# Recognition of lysophospholipase L1 by a nanobody

A protein surface that mixes charged and nonpolar groups poses a problem of compensation: a binder must cover the nonpolar parts while making up for the water it strips from the polar ones. The site on lysophospholipase L1 from Oscillospiraceae was such a surface, formed from helices and neighboring strands and loops.

The target sequence was: MKRLTQIQVLGDSVLKGVQVDPATNRYITKNEIDIPALEREFGLVVRNQSHFGATCVKGARLLDRLLSRAEPCDAVVMDFGGNDCDYTWPEIAADPAGTHQPHVPPTEFKERYRTMIRKIQERDMVPVLVTLPPLEPQRFFDWWCKDLDQPAVRRWLGGISNIYAHQEHYSRIVEQVAREEGAALVDVRGTFLNHGHLETLICADGTHPNSAGQELITQAFREFGLRWEKALRQQTA

The starting binder, a nanobody (VHH), was: QVQLVESGGGLVQAGGSLRLSCAASGFTYPPFYMYWYRQAPGKEREWVAAINLFLGTTEYADSVKGRFTISRDNAKNTVYLQMNSLKPEDTAVYYCYVRRARDYWGQGTQVTVSA

The two are predicted to dock like this:
């Protein structure tokens, strides 16, 4: 069984550790995901290539750059979907009767993930996908649509709960493509849902995990690491 | 190099039980998912059950829910399919399957359920 030591992270603002500063309502990279603790416990070297606003399109480009280098890499952690599923809300407010597409539609999102997984597996590296932390849909709407024609956006949405349902669909695509292609999965969404009281885990923007949420992200990765070490011991027995 | 080896097939009367095994070897790291498929004569291959070997979660086709149970022994890189309350329509060649960059199929094991 392969011991994992060299880890590349290709992610968005979630794994970059972005939060809303409650004092200023500005985005900051506080990053309380305790990667150093994971490195010490599991003997890892983690290189985090996560970027605010990244979609799987940028992820695919970063992966191609990674694969063109001769540097050691045992696993690639991929965290996309949050920006992929998002909309340009001012366009919706201006045309609520129209058709609007997410930045990366679901079929394209799934196929780009499938391609990335296959490229990683062809190099005998481990693809590790991450499910999406749940949104808080009322905070999301209040934050991202605050200066818009909110009644018009609501007419297009049909209900605030559809913000949550739409993002959940992308998280389920991550689960589906991981299963279909034989990739590993870190179930961050499940860890948040098992904790409950999601309002205590999410920043004022309804999107980004706060300090408590980032601690749960650390926990989800630690649980994955423990399962990997158990599998190592069982193979050598 | 990579091998998937099914065993445990046979002839059984309706209402009986069988336990299939699939042993995986030659992978540089263990599969995260293993699947059972089956193919009856003149029909297309159909999915039966899946297991996430890391998390232990399972899924089943509607036609076998409540009758079939997929389980694992990770130390042996082996999955099992416990088939209970067998029906003649369960008669098929049963294949284990892994996807990793490409498709890996076992050779199959015949299950025959007589009326």
């Amino acid at each position: 069984m392969k011991r994992l030591t060299q880890i590349q992270v290709l992610g968005d603002s979630v794994l970059k550790g972005v939060q809303v500063d409650p004092a200023t309502n500005r985005y900051i990279t506080k990053n309380e995901i305790d990667i150093p603790a994971l490195e010490r416990e599991f003997g890892l070297v983690v290189r985090n290539q996560s970027h605010f606003g990244a979609t799987c399109v940028k992820g695919a480009r970063l992966l191609d750059r990674l694969l063109s280098r001769a540097e050691p890499c045992d696993a690639v952690v991929m965290d996309f979907g949050g920006n992929d599923c998002d909309y340009t809300w001012p366009e919706i407010a201006a045309d609520p009767a129209g058709t609007h597409q997410p930045h990366v539609p679901p079929t394209e999102f799934k196929e780009r993930y499938r391609t990335m997984i296959r490229k990683i597996q062809e190099r005998d590296m481990v693809p590790v996908l991450v499910t999406l932390p749940p949104l808080e849909p009322q905070r999301f709407f209040d934050w991202w649509c605050k200066d818009l024609d909110q009644p018009a956006v609501r007419r297009w949405l049909g209900g605030i709960s559809n913000i949550y349902a739409h993002q959940e669909h992308y998280s389920r695509i991550v689960e589906q493509v991981a299963r279909e292609e034989g990739a590993a999965l870190v179930d961050v969404r499940g860890t948040f849902l098992n904790h409950g009281h999601l309002e205590t885990l999410i920043c004022a923007d309804g999107t980004h995990p706060n300090s408590a949420g980032q601690e749960l992200i650390t926990q989800a990765f630690r649980e994955f690491g423990l399962r990997w070490e158990k599998a190592l011991r069982q193979q050598t027995a | 190099q990579v091998q998937l080896v099914e065993s445990g097939g046979g002839l059984v009367q309706a209402g009986g039980s069988l336990r299939l095994s699939c042993a995986a070897s030659g992978f540089t790291y263990p599969p995260f998912y293993m699947y059972w498929y089956r193919q009856a004569p003149g029909k297309e291959r159909e999915w039966v059950a899946a297991i996430n070997l890391f998390l232990g979660t399972t899924e089943y086709a509607d036609s076998v829910k409540g009758r079939f149970t997929i389980s694992r022994d990770n130390a042996k890189n082996t999955v099992y399919l416990q088939m209970n309350s067998l029906k003649p329509e369960d008669t098929a060649v049963y294949y284990c399957y892994v996807r990793r960059a490409r498709d890996y199929w076992g050779q199959g094991t015949q299950v025959t359920v007589s009326a």

Residues are numbered sequentially along each chain, without an antibody numbering scheme. All structures and outcomes here were computed rather than measured, and real binding may differ. Each variant was made from the best design so far, called the working design, and compared with it. Mutations always refer to the binder.

1. The predicted effect of p.Leu55Met on binding, judged against the starting design, was neutral. In CDR2, Leu55 lay against target Arg227, and methionine did the same. A flexible nonpolar side chain of similar size appeared to serve equally well, and leucine was retained.

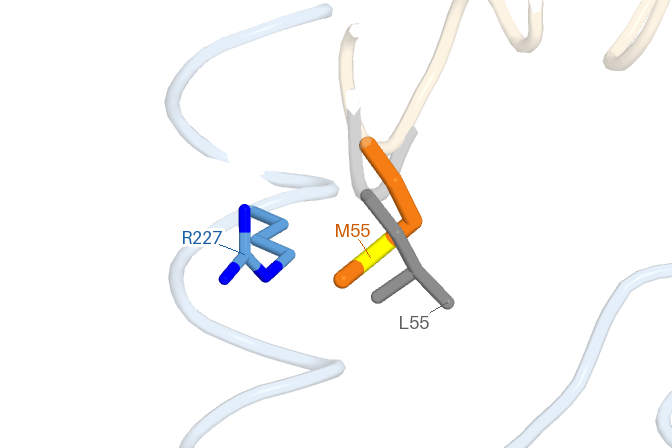
The p.Leu55Met mutation beside target Arg227, with the old side chain gray, the new one orange and the target residue blue. Each close-up shows one of several predicted models, with close polar atoms joined by dashes; the text counts only contacts that most of the models share.

2. With p.Thr28Ala applied, binding was predicted to be maintained. This CDR1 residue lost its hydrogen bond and packing with target Asp124 but kept a backbone-to-backbone hydrogen bond with target Lys2. Binder Tyr29 also lost its bond to the backbone of target Met125, and binder Arg100 left target Gln121. These contacts seemed dispensable here, but the mutation offered no gain and was set aside.

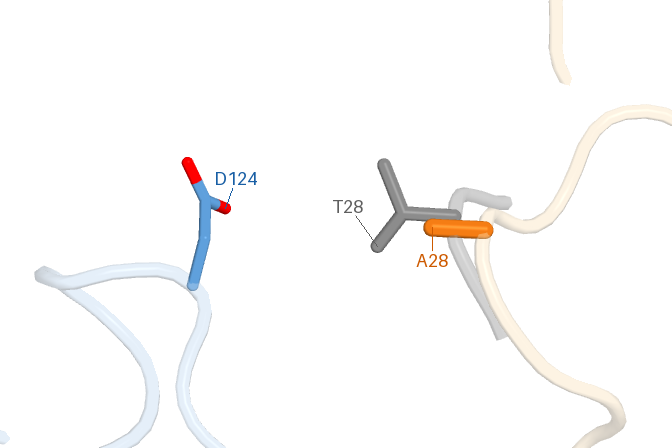
The p.Thr28Ala mutation beside target Asp124.

3. The p.Phe32Ala variant was predicted to engage the target far less strongly than the working design did. Phe32, in CDR1, had rested on a nonpolar patch formed by target Val126, Ala183, Ala184 and Trp228. With alanine, the binder could not be placed reliably. A methyl group was probably too small to cover the surface that the ring had buried, and phenylalanine stayed.

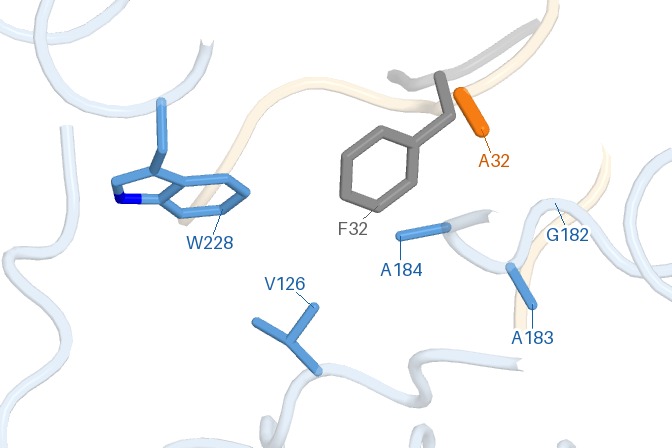
The p.Phe32Ala variant laid onto the earlier pose, with target Val126, Ala183, Ala184 and Trp228.

4. The computed effect of p.Arg99Gln on binding was a large reduction. Arg99, in CDR3, had packed against target Glu181 and formed a salt bridge with it, despite the like charge of target Arg118 nearby. Glutamine gave no dependable model of the complex and was rejected. The attraction to the glutamate apparently outweighed the neighboring repulsion.

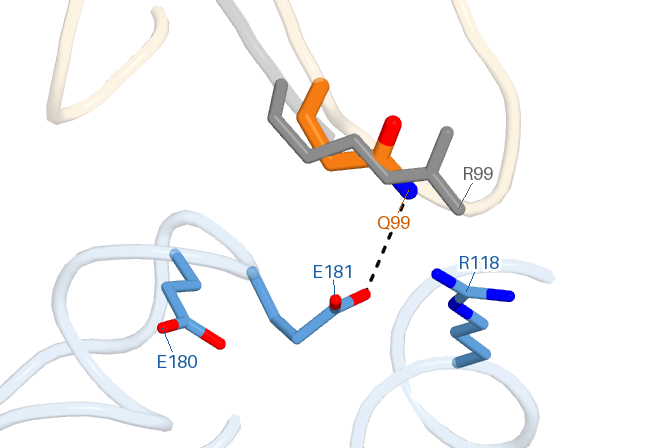
The p.Arg99Gln mutation among target Arg118, Glu180 and Glu181.

5. With p.Arg99Thr applied, binding was expected to be reduced. Threonine still touched target Glu181 but could not form the salt bridge. Both neutral replacements thus pointed to the value of the positive charge, although the contacts did not explain why threonine cost less than glutamine. Arginine was kept.

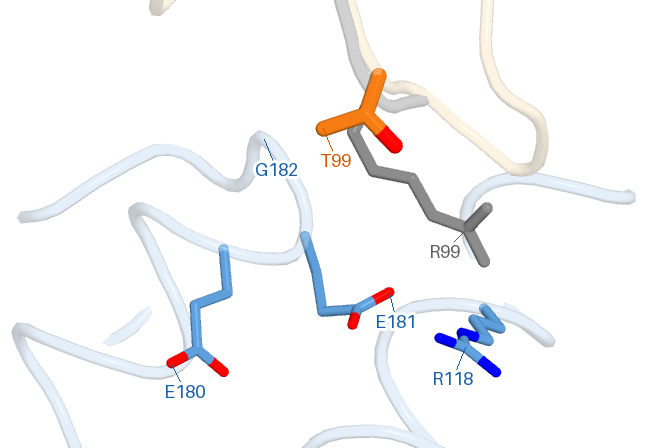
The p.Arg99Thr mutation with target Arg118, Glu180, Glu181 and Gly182.

6. The p.Tyr29Phe variant, as modelled, engaged the target less strongly than the working design did. The CDR1 ring stayed against target Val126 and Trp228 but lost its contact with target Lys2 and its hydrogen bond to the backbone of target Met125. The bond from binder Thr28 to target Asp124 also disappeared, as did the contact of binder Arg100 with target Gln121. Most of these losses had been tolerated in variant 2, so the missing hydrogen bonds were an incomplete explanation. Tyrosine remained.

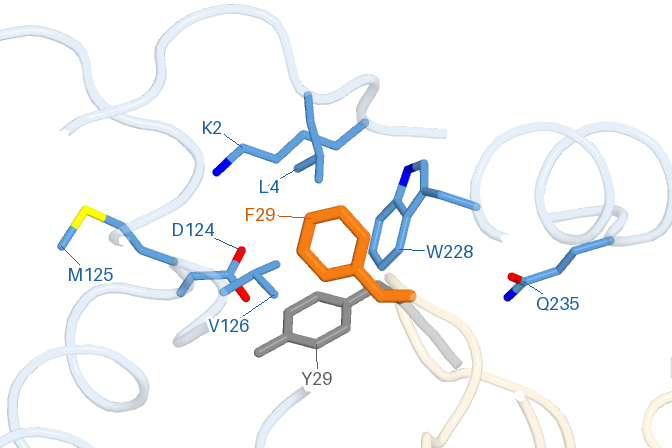
The p.Tyr29Phe mutation near target Lys2, Asp124, Met125, Val126 and Trp228.

7. The predicted effect of p.Arg100Asn on binding was an improvement. Arg100, in CDR3, had leaned on target Gln121, whereas asparagine made no persistent contact with the target. Binder Pro30 exchanged target Met1 for Trp228, Ala231 and Leu232, while binder Thr28 and Tyr29 lost their hydrogen bonds to target Asp124 and Met125, respectively. The gain may therefore have been indirect, arising from better nonpolar packing of CDR1 against the target helix. This variant became the working design.

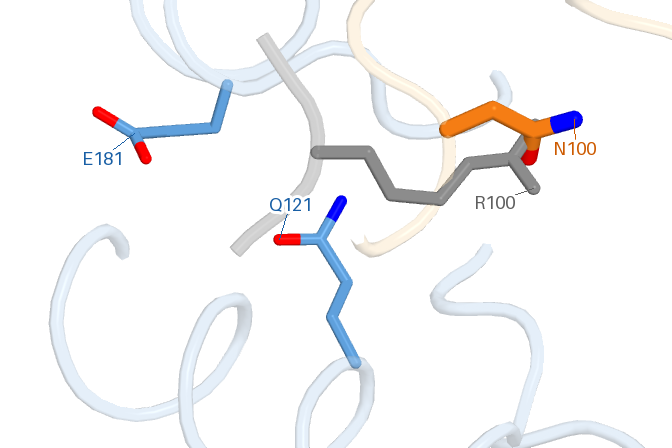
The p.Arg100Asn mutation with target Gln121 and Glu181.

8. With p.Tyr33Lys applied, predicted binding was greatly reduced. Tyr33, in CDR1, had lain across target Ala178, Arg179 and Gly182 and hydrogen-bonded to the backbone of target Ala183. No trustworthy arrangement emerged with lysine, which lacked the broad ring and may have brought a positive charge too near target Arg179. The mutation was discarded.

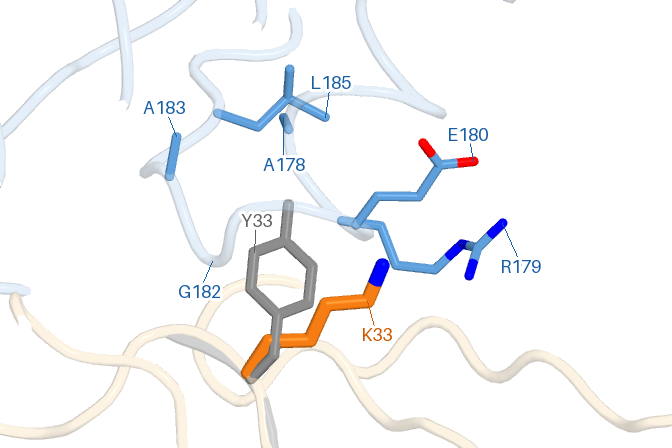
The p.Tyr33Lys variant laid onto the earlier pose, with target Ala178, Arg179, Gly182 and Ala183.

9. The p.Phe54Gln variant was computed to engage the target less strongly than the working design did. Phe54, in CDR2, had contacted target Phe224, Arg227, Trp228 and Ala231, with its backbone hydrogen-bonded to that arginine. Glutamine kept only the packing with target Phe224 and Arg227. A new contact between binder Pro30 and target Gln235 apparently did not compensate in this design, and phenylalanine was retained.

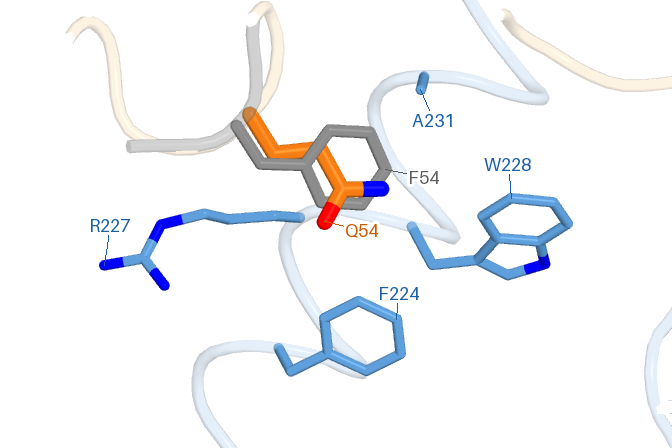
The p.Phe54Gln mutation against target Phe224, Arg227, Trp228 and Ala231.

10. The modelled effect of p.Tyr29Val on binding was neutral. Valine touched target Lys2, Val126 and Trp228 as tyrosine had, and the tyrosine's hydrogen bond was already absent from the working design. Among the shifts elsewhere, the backbone of binder Asn74 gained a bond to target Gln234, while binder Arg99 lost one to the backbone of target Glu181. A ring seemed unnecessary at position 29 in this setting, but valine was not carried forward.

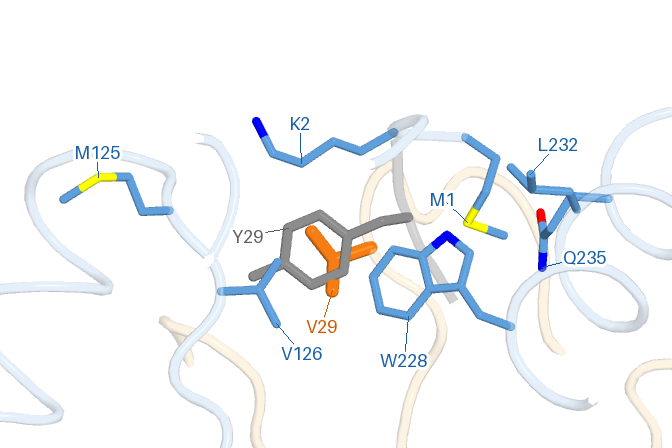
The p.Tyr29Val mutation near target Lys2, Met125, Val126 and Trp228.

11. With p.Tyr33Trp applied, binding was predicted to be enhanced. Tryptophan preserved the tyrosine's contacts, added a hydrogen bond to the backbone of target Ala178 and reached target Leu185. Binder Trp47, in the framework, also came against target Arg179. The larger ring probably suited this stretch because it combined broad coverage with hydrogen bonding to exposed backbone. The mutation joined p.Arg100Asn in the working design.

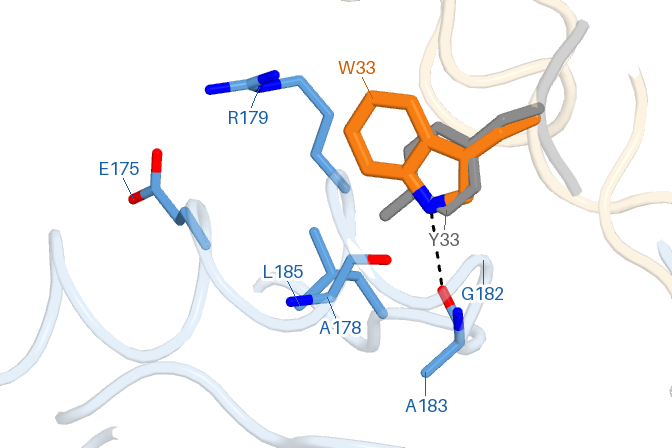
The p.Tyr33Trp mutation with target Ala178, Arg179, Gly182, Ala183 and Leu185.

12. The p.Phe54Asp variant was expected to engage the target far less strongly than the working design did. Aspartate formed a salt bridge with target Arg227 but gave up target Phe224 and Trp228, while binder Tyr35 gained a bond to the backbone of target Gly182. The new polar contacts presumably could not repay the lost packing and the cost of desolvating a carboxylate beside aromatic rings. The mutation was rejected.

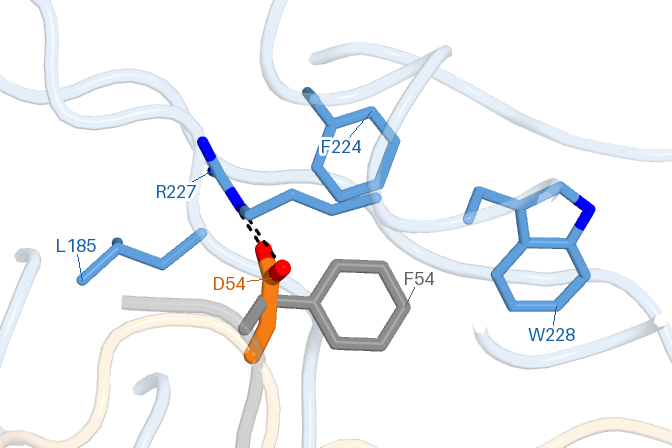
The p.Phe54Asp mutation near target Leu185, Phe224, Arg227 and Trp228.

13. The computed effect of p.Tyr35Asp on binding was a large reduction. Tyr35, in CDR1, had rested against target Arg179 and hydrogen-bonded to its backbone. With aspartate, the position of the binder became uncertain. The short side chain may have failed to reach that backbone, and its charge may have been unwelcome near target Glu180 and Glu181. The working design was unchanged.

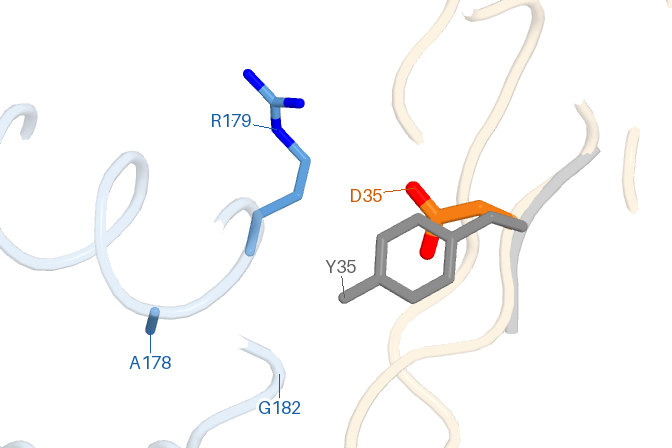
The p.Tyr35Asp variant laid onto the earlier pose, with target Ala178, Arg179 and Gly182.

14. With p.Tyr35Gln applied, modelled binding was enhanced. Glutamine kept the packing and the backbone hydrogen bond with target Arg179 and added a bond to its side chain. Binder Arg99 gained contact with target Gly182 but lost hydrogen bonds to target Gln121 and the Glu181 backbone, and binder Glu59 no longer packed against target Arg179. A neutral amide, longer than aspartate and able both to donate and to accept hydrogen bonds, plausibly matched both parts of the target arginine. The mutation was carried forward.

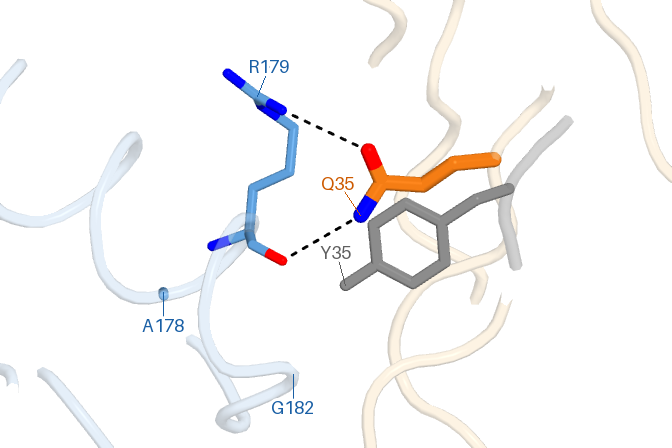
The p.Tyr35Gln mutation beside target Ala178, Arg179 and Gly182.

15. The p.Phe54Asn variant was predicted to engage the target about as strongly as the working design did. Asparagine kept contact with target Phe224 and Arg227 but lost Trp228 and Ala231, and binder Pro30 reached target Gln235, much as in variant 9. This time, binder Arg72 also ceased to lie near target Arg227. Relief of that repulsion may have offset the lost packing, although the two amides were tried in different working designs. Phenylalanine stayed.

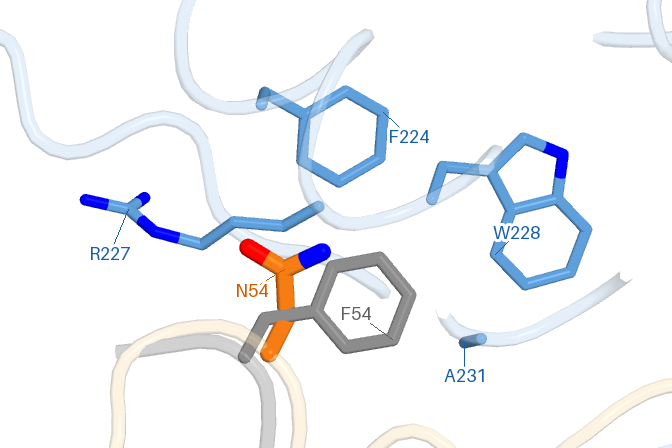
The p.Phe54Asn mutation with target Phe224, Arg227, Trp228 and Ala231.

16. The expected effect of p.Tyr97His on binding was neutral. Tyr97, in CDR3, had only grazed target Glu180, and histidine found no lasting partner. Binder Gln35 lost its bond to the backbone of target Arg179 without evident cost. Position 97 appeared peripheral, and tyrosine was kept.

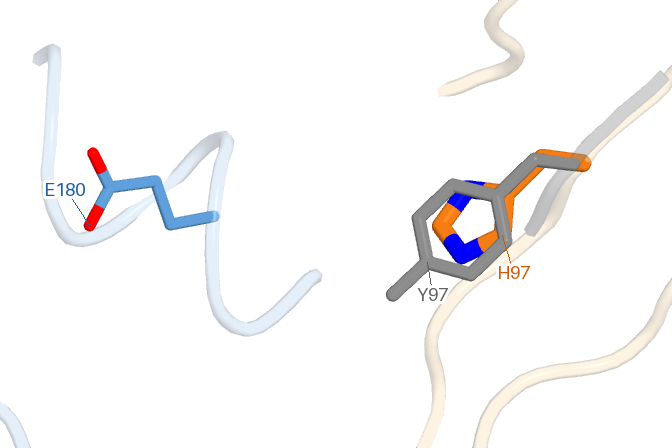
The p.Tyr97His mutation near target Glu180.

17. With p.Leu55Thr applied, binding was predicted to be reduced. By this stage, Leu55 lay against target Leu185 and Asp187, which threonine scarcely reached. The backbone of binder Phe27 also lost its hydrogen bond to target Gln235. Together with the earlier tolerance of methionine, this suggested a need for nonpolar reach, and leucine was retained.

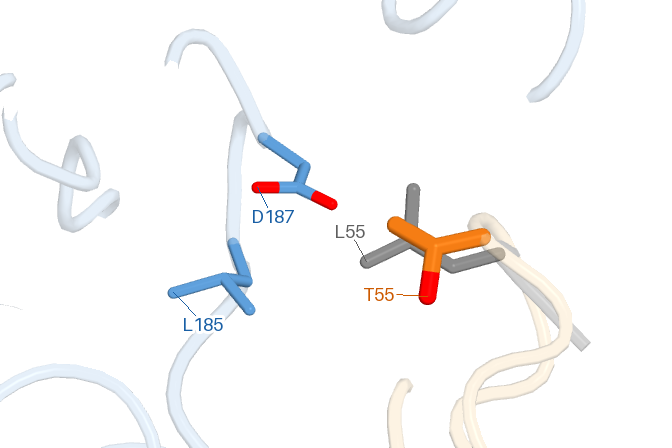
The p.Leu55Thr mutation beside target Leu185 and Asp187.

The best design overall was variant 14, which combined p.Tyr33Trp, p.Tyr35Gln and p.Arg100Asn. It was predicted to bind far better than the starting nanobody, and its interface was modelled with confidence.

Its sequence was: QVQLVESGGGLVQAGGSLRLSCAASGFTYPPFWMQWYRQAPGKEREWVAAINLFLGTTEYADSVKGRFTISRDNAKNTVYLQMNSLKPEDTAVYYCYVRNARDYWGQGTQVTVSA

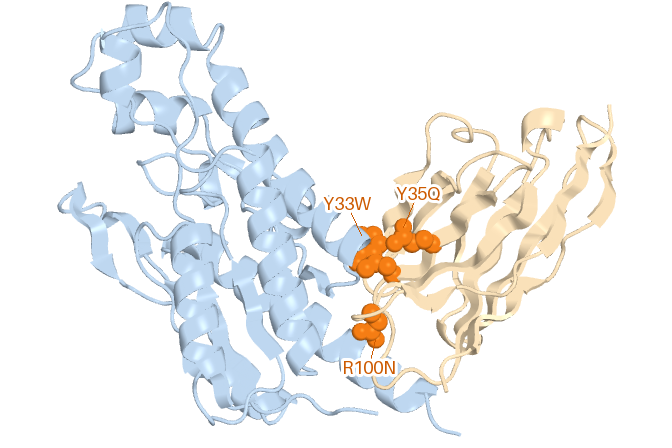
The whole final complex, with the target pale blue, the binder pale orange and the side chains of p.Tyr33Trp, p.Tyr35Gln and p.Arg100Asn as orange spheres.

The predictions favored a binder that covered the nonpolar surface around target Val126, Phe224 and Trp228. This called for a large hydrophobic side chain such as phenylalanine at binder position 32, supported by Pro30, and for a long nonpolar one at 55. Phenylalanine suited position 54, although asparagine matched it in one setting. Around target Ala178 and Arg179, the predictions preferred tryptophan at binder position 33 and glutamine at 35, both uncharged and able to combine packing with hydrogen bonding. They also favored keeping binder Arg99 opposite target Glu181, and asparagine over arginine at position 100.

Binder positions 28 and 97 tolerated the changes tried, while position 29 gave mixed results. The predictions disfavored a small side chain at 32 or 55, a neutral one at 99, lysine at 33, glutamine at 54, and aspartate at either 35 or 54, even though a target arginine lay beside each.